Substitutions in a minibinder designed against dynein light chain Tctex-type 1

The target was Tctex-type 1, a light chain of the dynein motor complex in animals.

Target sequence: MDDFQSAEESAFVVDEVSNIIKESIEGAIGGNAYQHTKVNQWTSNVVEQCLNQLTKLGKPFKYIVTCVIMQKNGAGLHTASSCFWDNATDGSCTVRWENKTMYCIISVFGLAI

The starting binder, a 66-residue design with two helices, had the sequence: NKLERIFRFLGVLFEDLEEVAEIIFEFLEDNDPSEDEEEEAFETFENHVKQHLEAFKIFLEALENQ

Predicted starting complex, target first:
Amino acid sequence: MDDFQSAEESAFVVDEVSNIIKESIEGAIGGNAYQHTKVNQWTSNVVEQCLNQLTKLGKPFKYIVTCVIMQKNGAGLHTASSCFWDNATDGSCTVRWENKTMYCIISVFGLAI
Amino acid sequence: NKLERIFRFLGVLFEDLEEVAEIIFEFLEDNDPSEDEEEEAFETFENHVKQHLEAFKIFLEALENQ
Repeated sequence: MDDFQSAEESAFVVDEVSNIIKESIEGAIGGNAYQHTKVNQWTSNVVEQCLNQLTKLGKPFKYIVTCVIMQKNGAGLHTASSCFWDNATDGSCTVRWENKTMYCIISVFGLAI
Repeated sequence: NKLERIFRFLGVLFEDLEEVAEIIFEFLEDNDPSEDEEEEAFETFENHVKQHLEAFKIFLEALENQ
């Protein structure tokens, strides 16, 4: 299966982590308007989907995921990522997602193991 | 070294908390919120702080096992 392996294949790759986060958000809450009674359920679902997909990468990381969903007032739809590559090949990636009624901010930290 | 990894992780957590706090304060300032909306905002921030404490605990446990 993996006839070639490189440091990049075992590294924290920002683009793939960012894409996993975005897909997890869209899958769990995309198309919904903010509902305070759903926030805990949505948060748990996003975190679970995110961890499942990160684990499927098969890389030597312990992943830690935080998620917050917040009401907003005003129009806007935007997704932005910011990621930090830390010492000893640790990495982090934060995605800021929003629709018309809510923000969702997900942070993933990968502890190299 | 482990101490440097701890400080970098804490840096990420504090930046995230600052951003969340700024978004919450902007919402509260801009919207003349009801008492229920203020309570929901504080609950949201409290839960996020609790999440960060758990994340730090998990990080320290994982680092100690290396």

The site lay mainly on the target's β-strands, where Ile64, Val68, Met70, Tyr103, Ile105, Phe109 and Leu111 offered a largely nonpolar surface. Its polar residues included His36, Asn73, Asp90 and Arg96. All structures and outcomes described here came from prediction rather than experiment, and real binding may differ. Each mutant was made from, and compared with, the best design so far, termed the baseline.

The first mutant combined Arg5 to Glu with Phe59 to Glu and was predicted to fall far below the baseline. In the binder's first helix, Arg5 had formed a salt bridge with target Asp90 and a hydrogen bond to the Ala112 backbone. In its second, Phe59 had rested on target Ile64 and Leu111. The mutant could not be placed reliably. Acids would plausibly be repelled by Asp90 and costly to bury against nonpolar residues, though the two effects were not separated.

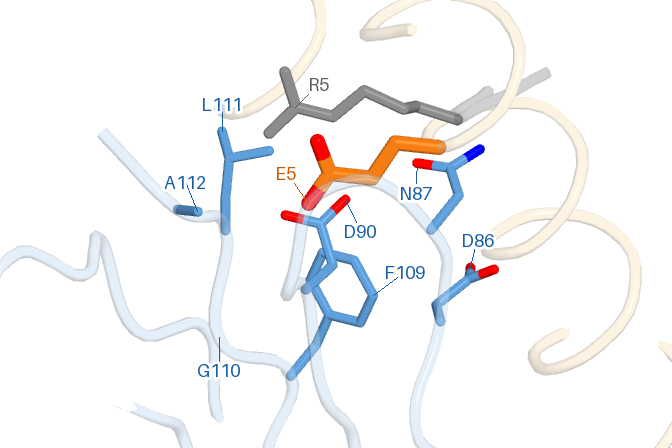
Arg5 to Glu, overlaid on the earlier pose near target Asp90 and Ala112, with the old side chain gray, the new one orange and target residues blue. These views use one predicted model apiece and draw its polar contacts as dashes; the text counts only contacts that most of the models share.

His48 to Ala, in the second helix, was evaluated for predicted binding, and the call was favorable. Both side chains packed against target Val68, so a methyl group sufficed, perhaps sparing the burial of a bulky polar ring. Elsewhere, binder Ile23 reached target Ile105, while binder Phe9 and Gln66 lost contact with Ile64 and Ile113, respectively. This mutant became the baseline.

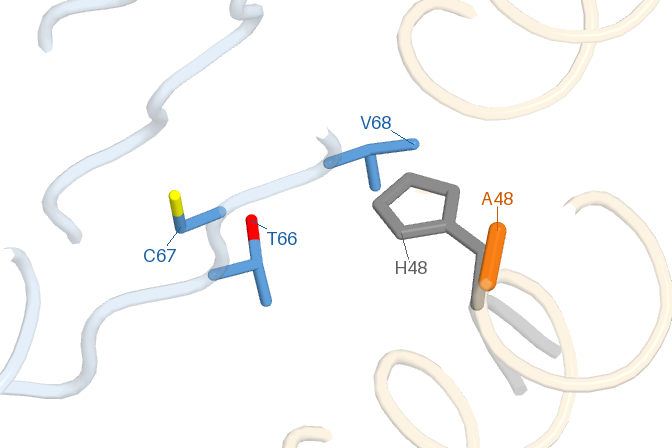
His48 to Ala beside target Thr66, Cys67 and Val68.

The model suggested that Glu40 to Asp left affinity about where it was. This second-helix glutamate had lain against target His36, whereas the shorter aspartate packed against and hydrogen-bonded to both Tyr34 and His36. The added bonds may only have replaced bonds to water, and the substitution was not kept.

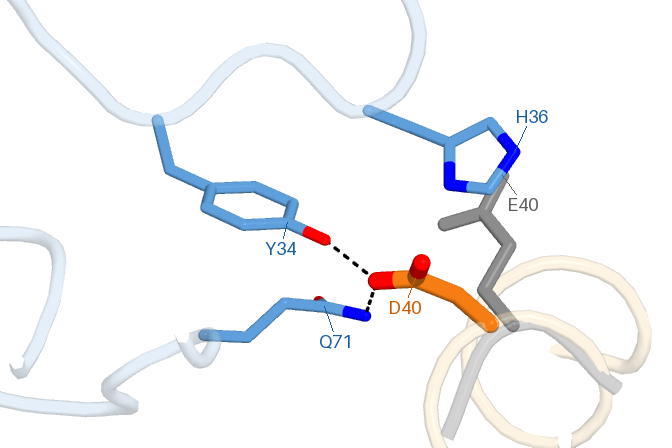
Glu40 to Asp near target Tyr34 and His36.

Val12 to Gln with Ile23 to Leu, both in the first helix, roughly matched the baseline in prediction. Gln12 lay on target Phe109 as valine had. Leu23 kept the isoleucine's contacts with target Met70, Tyr103 and Ile105 and added Arg96, although binder Phe27 lost Asn73. The nonpolar packing was largely conserved, and the baseline stood.

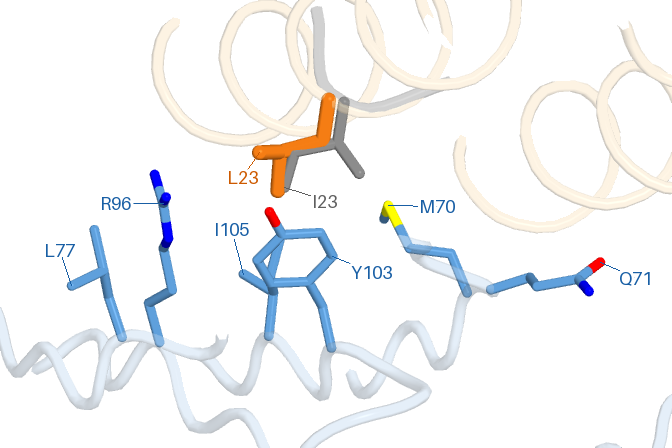
Ile23 to Leu among target Met70, Arg96, Tyr103 and Ile105.

For Phe27 to Thr, the computed effect on binding was unfavorable. Late in the first helix, the phenyl ring had covered target Gln71, Lys72 and Asn73, but threonine only grazed Gln71 and Asn73. Even polar residues offer flat amides and methylene groups to pack against, and threonine was probably too short to use them.

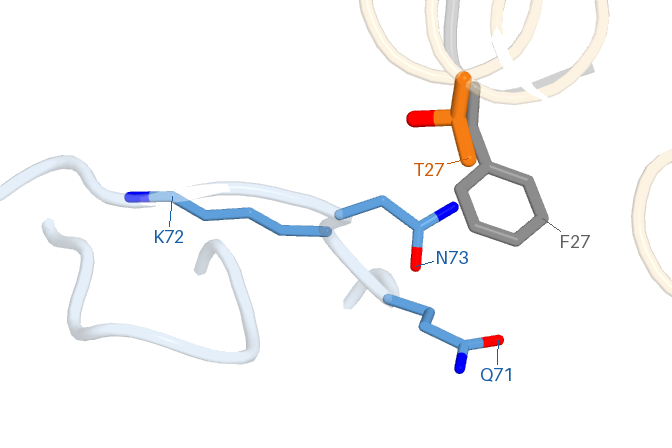
Phe27 to Thr beside target Gln71, Lys72 and Asn73.

Glu19 to Asp together with Phe27 to Met lowered the predicted affinity. In the first helix, Asp19 preserved the salt bridge to target Arg96 but lost the glutamate's packing on Arg96 and Ile105. Met27 retained only Asn73 of the ring's three partners. New contacts from binder Phe9 to Ile64 and binder Thr44 to Met70 evidently did not compensate. Either substitution could have been responsible, since both gave up packing.

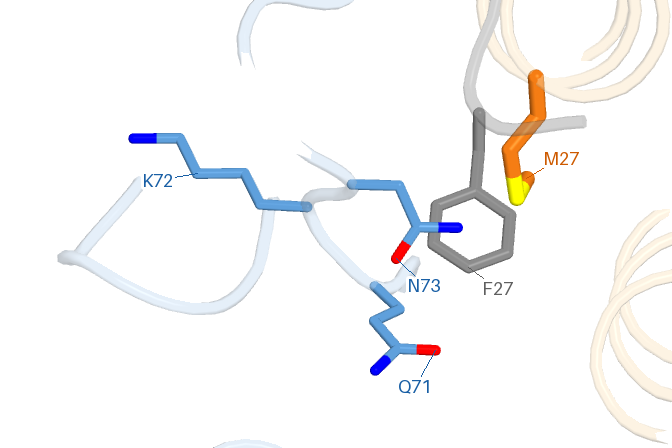
Phe27 to Met beside target Gln71, Lys72 and Asn73.

A mutant pairing Glu40 to Asp with Phe59 to His was expected to underperform the baseline. Asp40 again engaged target Tyr34 and His36. His59 held Leu111 but not Ile64, and binder Gln51 lost its packing on target Thr66. Because Asp40 alone had been neutral, the likelier cause was the histidine, whose smaller, more polar ring would suit this hydrophobic patch less well.

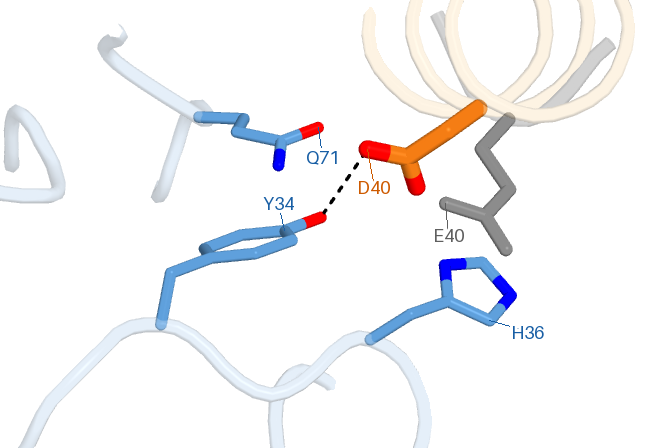
Glu40 to Asp with target Tyr34, His36 and Gln71.

Asp16 to Val with Ile23 to Leu was judged favorable for predicted binding. Midway along the first helix, Asp16 had hydrogen-bonded to target Ser107, whereas valine only brushed Thr94, Ile105 and Ser107. Leu23 kept the same three partners as isoleucine: Met70, Tyr103 and Ile105. The contacts did not explain the gain. Removing a charge from beside a nonpolar surface may have helped, but Val16 was never tested alone. Both substitutions entered the baseline.

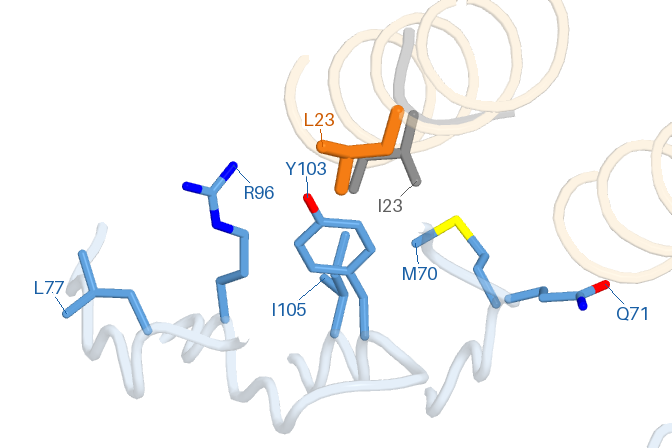
Ile23 to Leu facing target Met70, Tyr103 and Ile105.

According to the model, Thr44 to Leu left affinity lower than before. This second-helix threonine had lightly touched target Val68, Ile69 and Met70, and leucine packed against Met70. However, binder Glu43 lost its hydrogen bond to His36 and binder Ala48 its contact with Val68, while binder Arg8 and Phe59 gained Asp86 and Ile64. The larger side chain may have nudged the helix out of place.

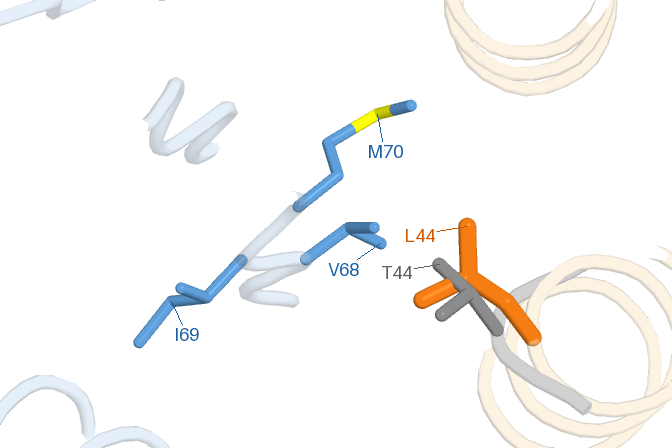
Thr44 to Leu beside target Val68, Ile69 and Met70.

Val12 to Gln with Leu13 to Gln was predicted to perform about as well as the baseline. Gln12 exchanged packing on target Phe109 for a hydrogen bond to Thr94. Leu13 had made no consistent contact, and its replacement only skimmed Thr66 and Ser107. Binder Phe9 and Phe59 both gained Ile64, and Phe59 also reached Phe109, possibly offsetting the lost packing. Neither substitution was retained.

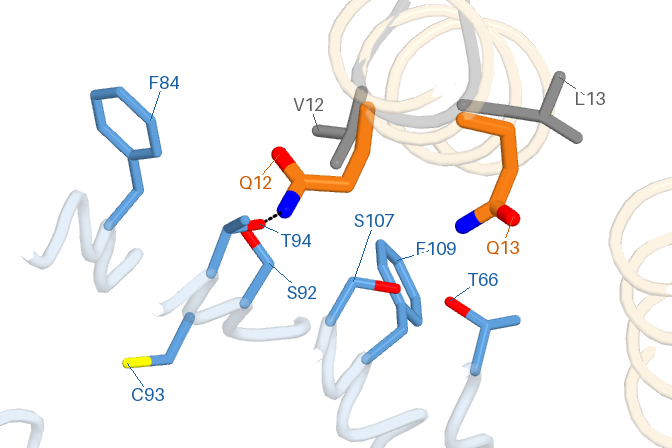
Val12 to Gln and Leu13 to Gln near target Thr66, Thr94, Ser107 and Phe109.

The computed verdict on Val12 to Gln with Ile24 to Val was neutral. Here Gln12 left target Phe109 to hydrogen-bond with Ser92. Further along the first helix, Val24 packed against Met70, which isoleucine had only grazed. Meanwhile binder Val20 lost Met70 and binder Glu19 lost Ile105, so contact appeared to be redistributed rather than increased.

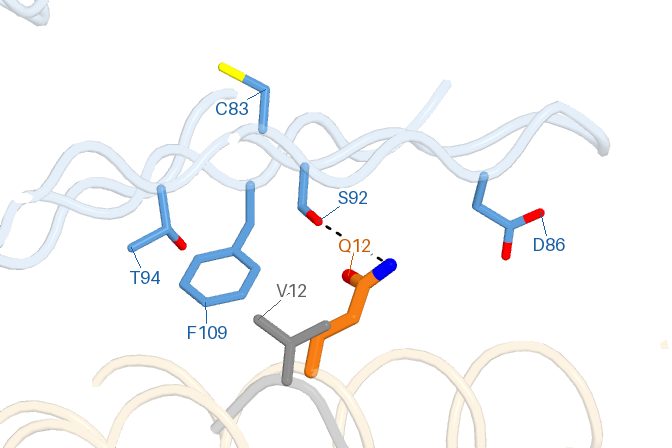
Val12 to Gln near target Ser92, Thr94 and Phe109.

Leu13 to Gln with Ile24 to Val left the modelled affinity essentially unchanged. Neither side chain at position 13 held a steady contact, and Val24 again took over target Met70 from binder Val20. Binder Arg8 gained Asp86, and binder Phe9 and Phe59 gained Ile64, without evident benefit. The baseline was kept.

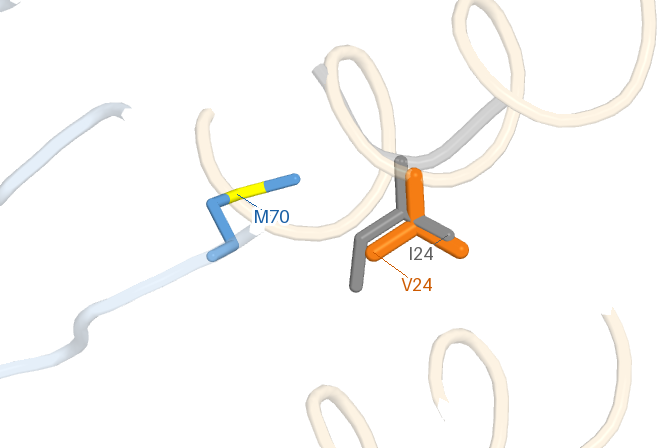
Ile24 to Val beside target Met70.

Val12 to Gln alone was predicted to be level with the baseline. In place of the valine's contact with target Phe109, glutamine packed on Phe84 and hydrogen-bonded to Ser92, while binder Glu19 lost Ile105. Its varying partners across these mutants suggested that this position accepted polar or nonpolar contacts without depending on any one.

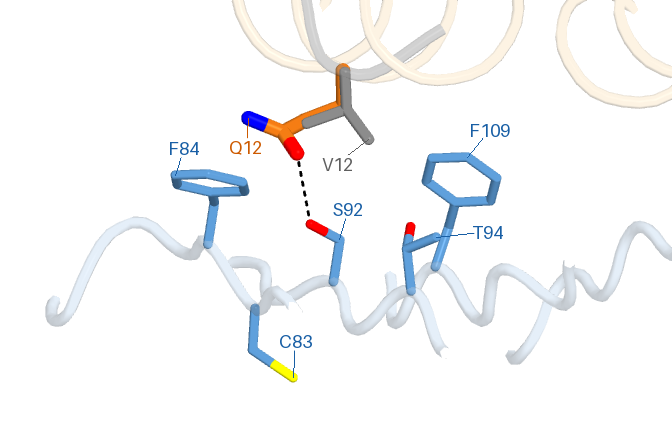
Val12 to Gln among target Phe84, Ser92 and Phe109.

Ala62 to Ile, near the end of the second helix, was assessed as neutral for predicted binding. Alanine had been in slight contact with target Lys62 and Leu111, and isoleucine packed against both as well as Ile64. The extra contact brought no clear reward, perhaps because it lay at the rim of the site, and it was not carried forward.

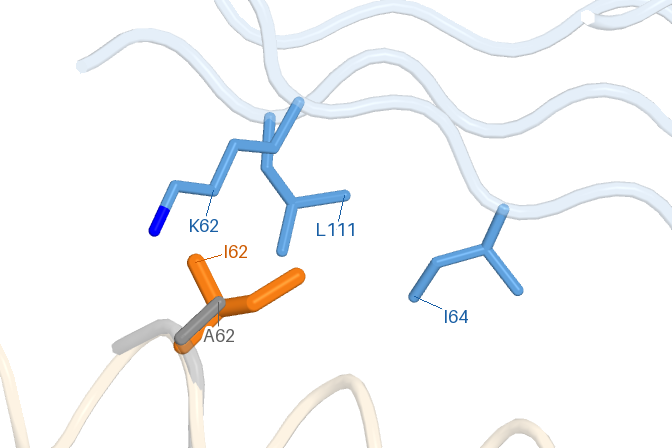
Ala62 to Ile beside target Lys62, Ile64 and Leu111.

The model indicated that Asn31 to Leu left affinity much as it was. In the loop between the binder's helices, Asn31 had packed against and hydrogen-bonded to target Asn73, whereas leucine found no lasting partner. That bond, probably exposed to water, seemed dispensable, but the substitution offered no reason to change the baseline.

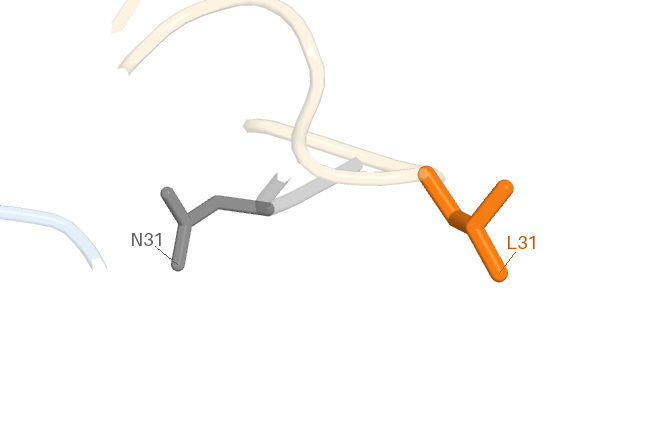
Asn31 to Leu, with the old binder overlaid on the new pose and no target residue close enough to be drawn.

Glu43 to Met with Phe59 to Tyr, both in the second helix, was expected to match the baseline. Met43 gave up the hydrogen bond to target His36, but binder Glu40 formed new ones to Tyr34 and His36. Tyr59 kept Leu111, traded Trp85 for Ile64 and hydrogen-bonded to Asp90. Unlike histidine, tyrosine preserved the six-membered ring, which may explain its tolerance. The pair was not adopted.

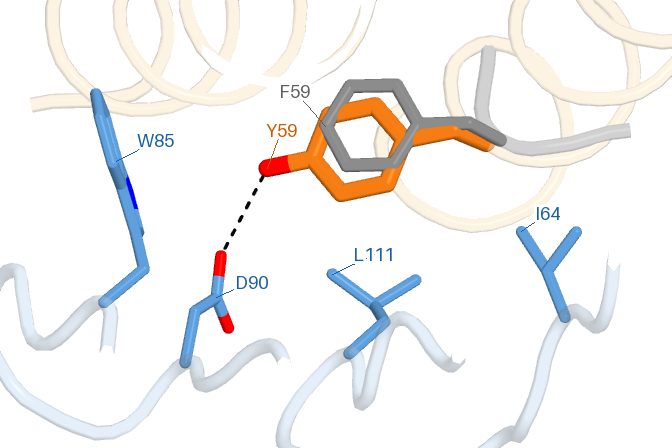
Phe59 to Tyr among target Ile64, Trp85, Asp90 and Leu111.

Leu23 to Glu with Leu63 to Ala was evaluated as unfavorable for predicted binding. Glu23 still lay against target Met70 and Tyr103 but lost Ile105. Near the binder's C terminus, Ala63 lost the leucine's faint contact with target Leu111, and elsewhere binder Arg8 gained Asp86. A charge in the hydrophobic patch was the more plausible cause, although neither substitution was tested separately.

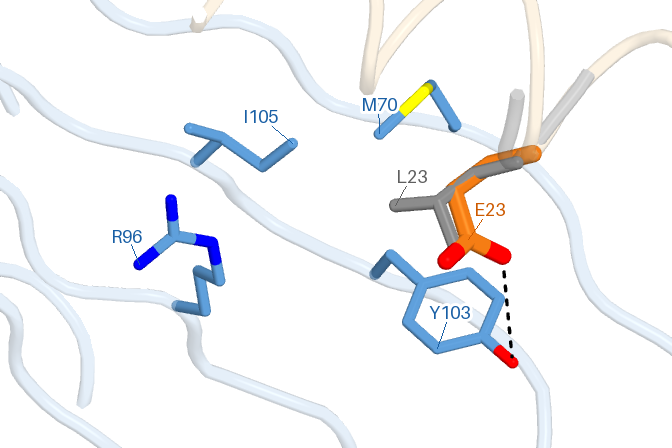
Leu23 to Glu among target Met70, Arg96, Tyr103 and Ile105.

The best design overall therefore carried His48 to Ala, Asp16 to Val and Ile23 to Leu. It was predicted to bind far better than the starting design, with a confidently modelled interface.

Final sequence: NKLERIFRFLGVLFEVLEEVAELIFEFLEDNDPSEDEEEEAFETFENAVKQHLEAFKIFLEALENQ

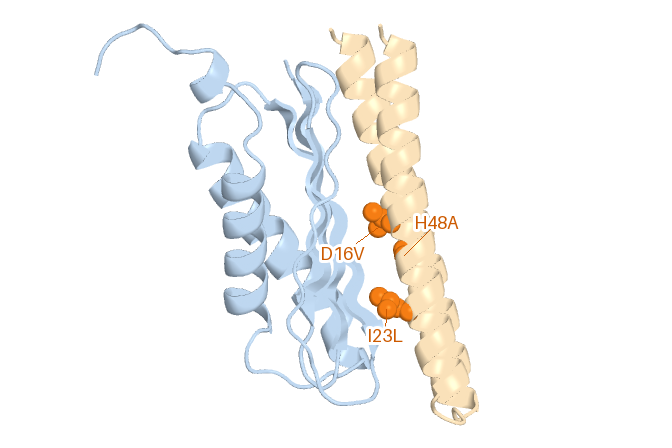
The final complex, with the target pale blue, the binder pale orange and side chains that differ from the start as orange spheres.

Taken together, the predictions favored a binder that covered the target's strands with well-fitted nonpolar side chains. They preferred leucine or isoleucine at binder position 23 against Met70, Tyr103 and Ile105, phenylalanine at 27 across Gln71 to Asn73, and phenylalanine or tyrosine at 59 on Leu111. Small residues suited 48 and 44, near target Val68 and Met70, and valine at 16 was favored in the company of Leu23. Binder Arg5 and Glu19 supplied complementary charges for target Asp90 and Arg96, although their individual contributions were not isolated.

Binder positions 12, 13, 24, 31, 40, 43 and 62 tolerated the substitutions tried, and extra hydrogen bonds or packing there brought no predicted gain. The predictions argued against a small side chain at 27 or a bulky one at 44. On the evidence of paired substitutions, they also discouraged shortening Glu19, placing histidine at 59, and introducing acids at 5, 23 or 59.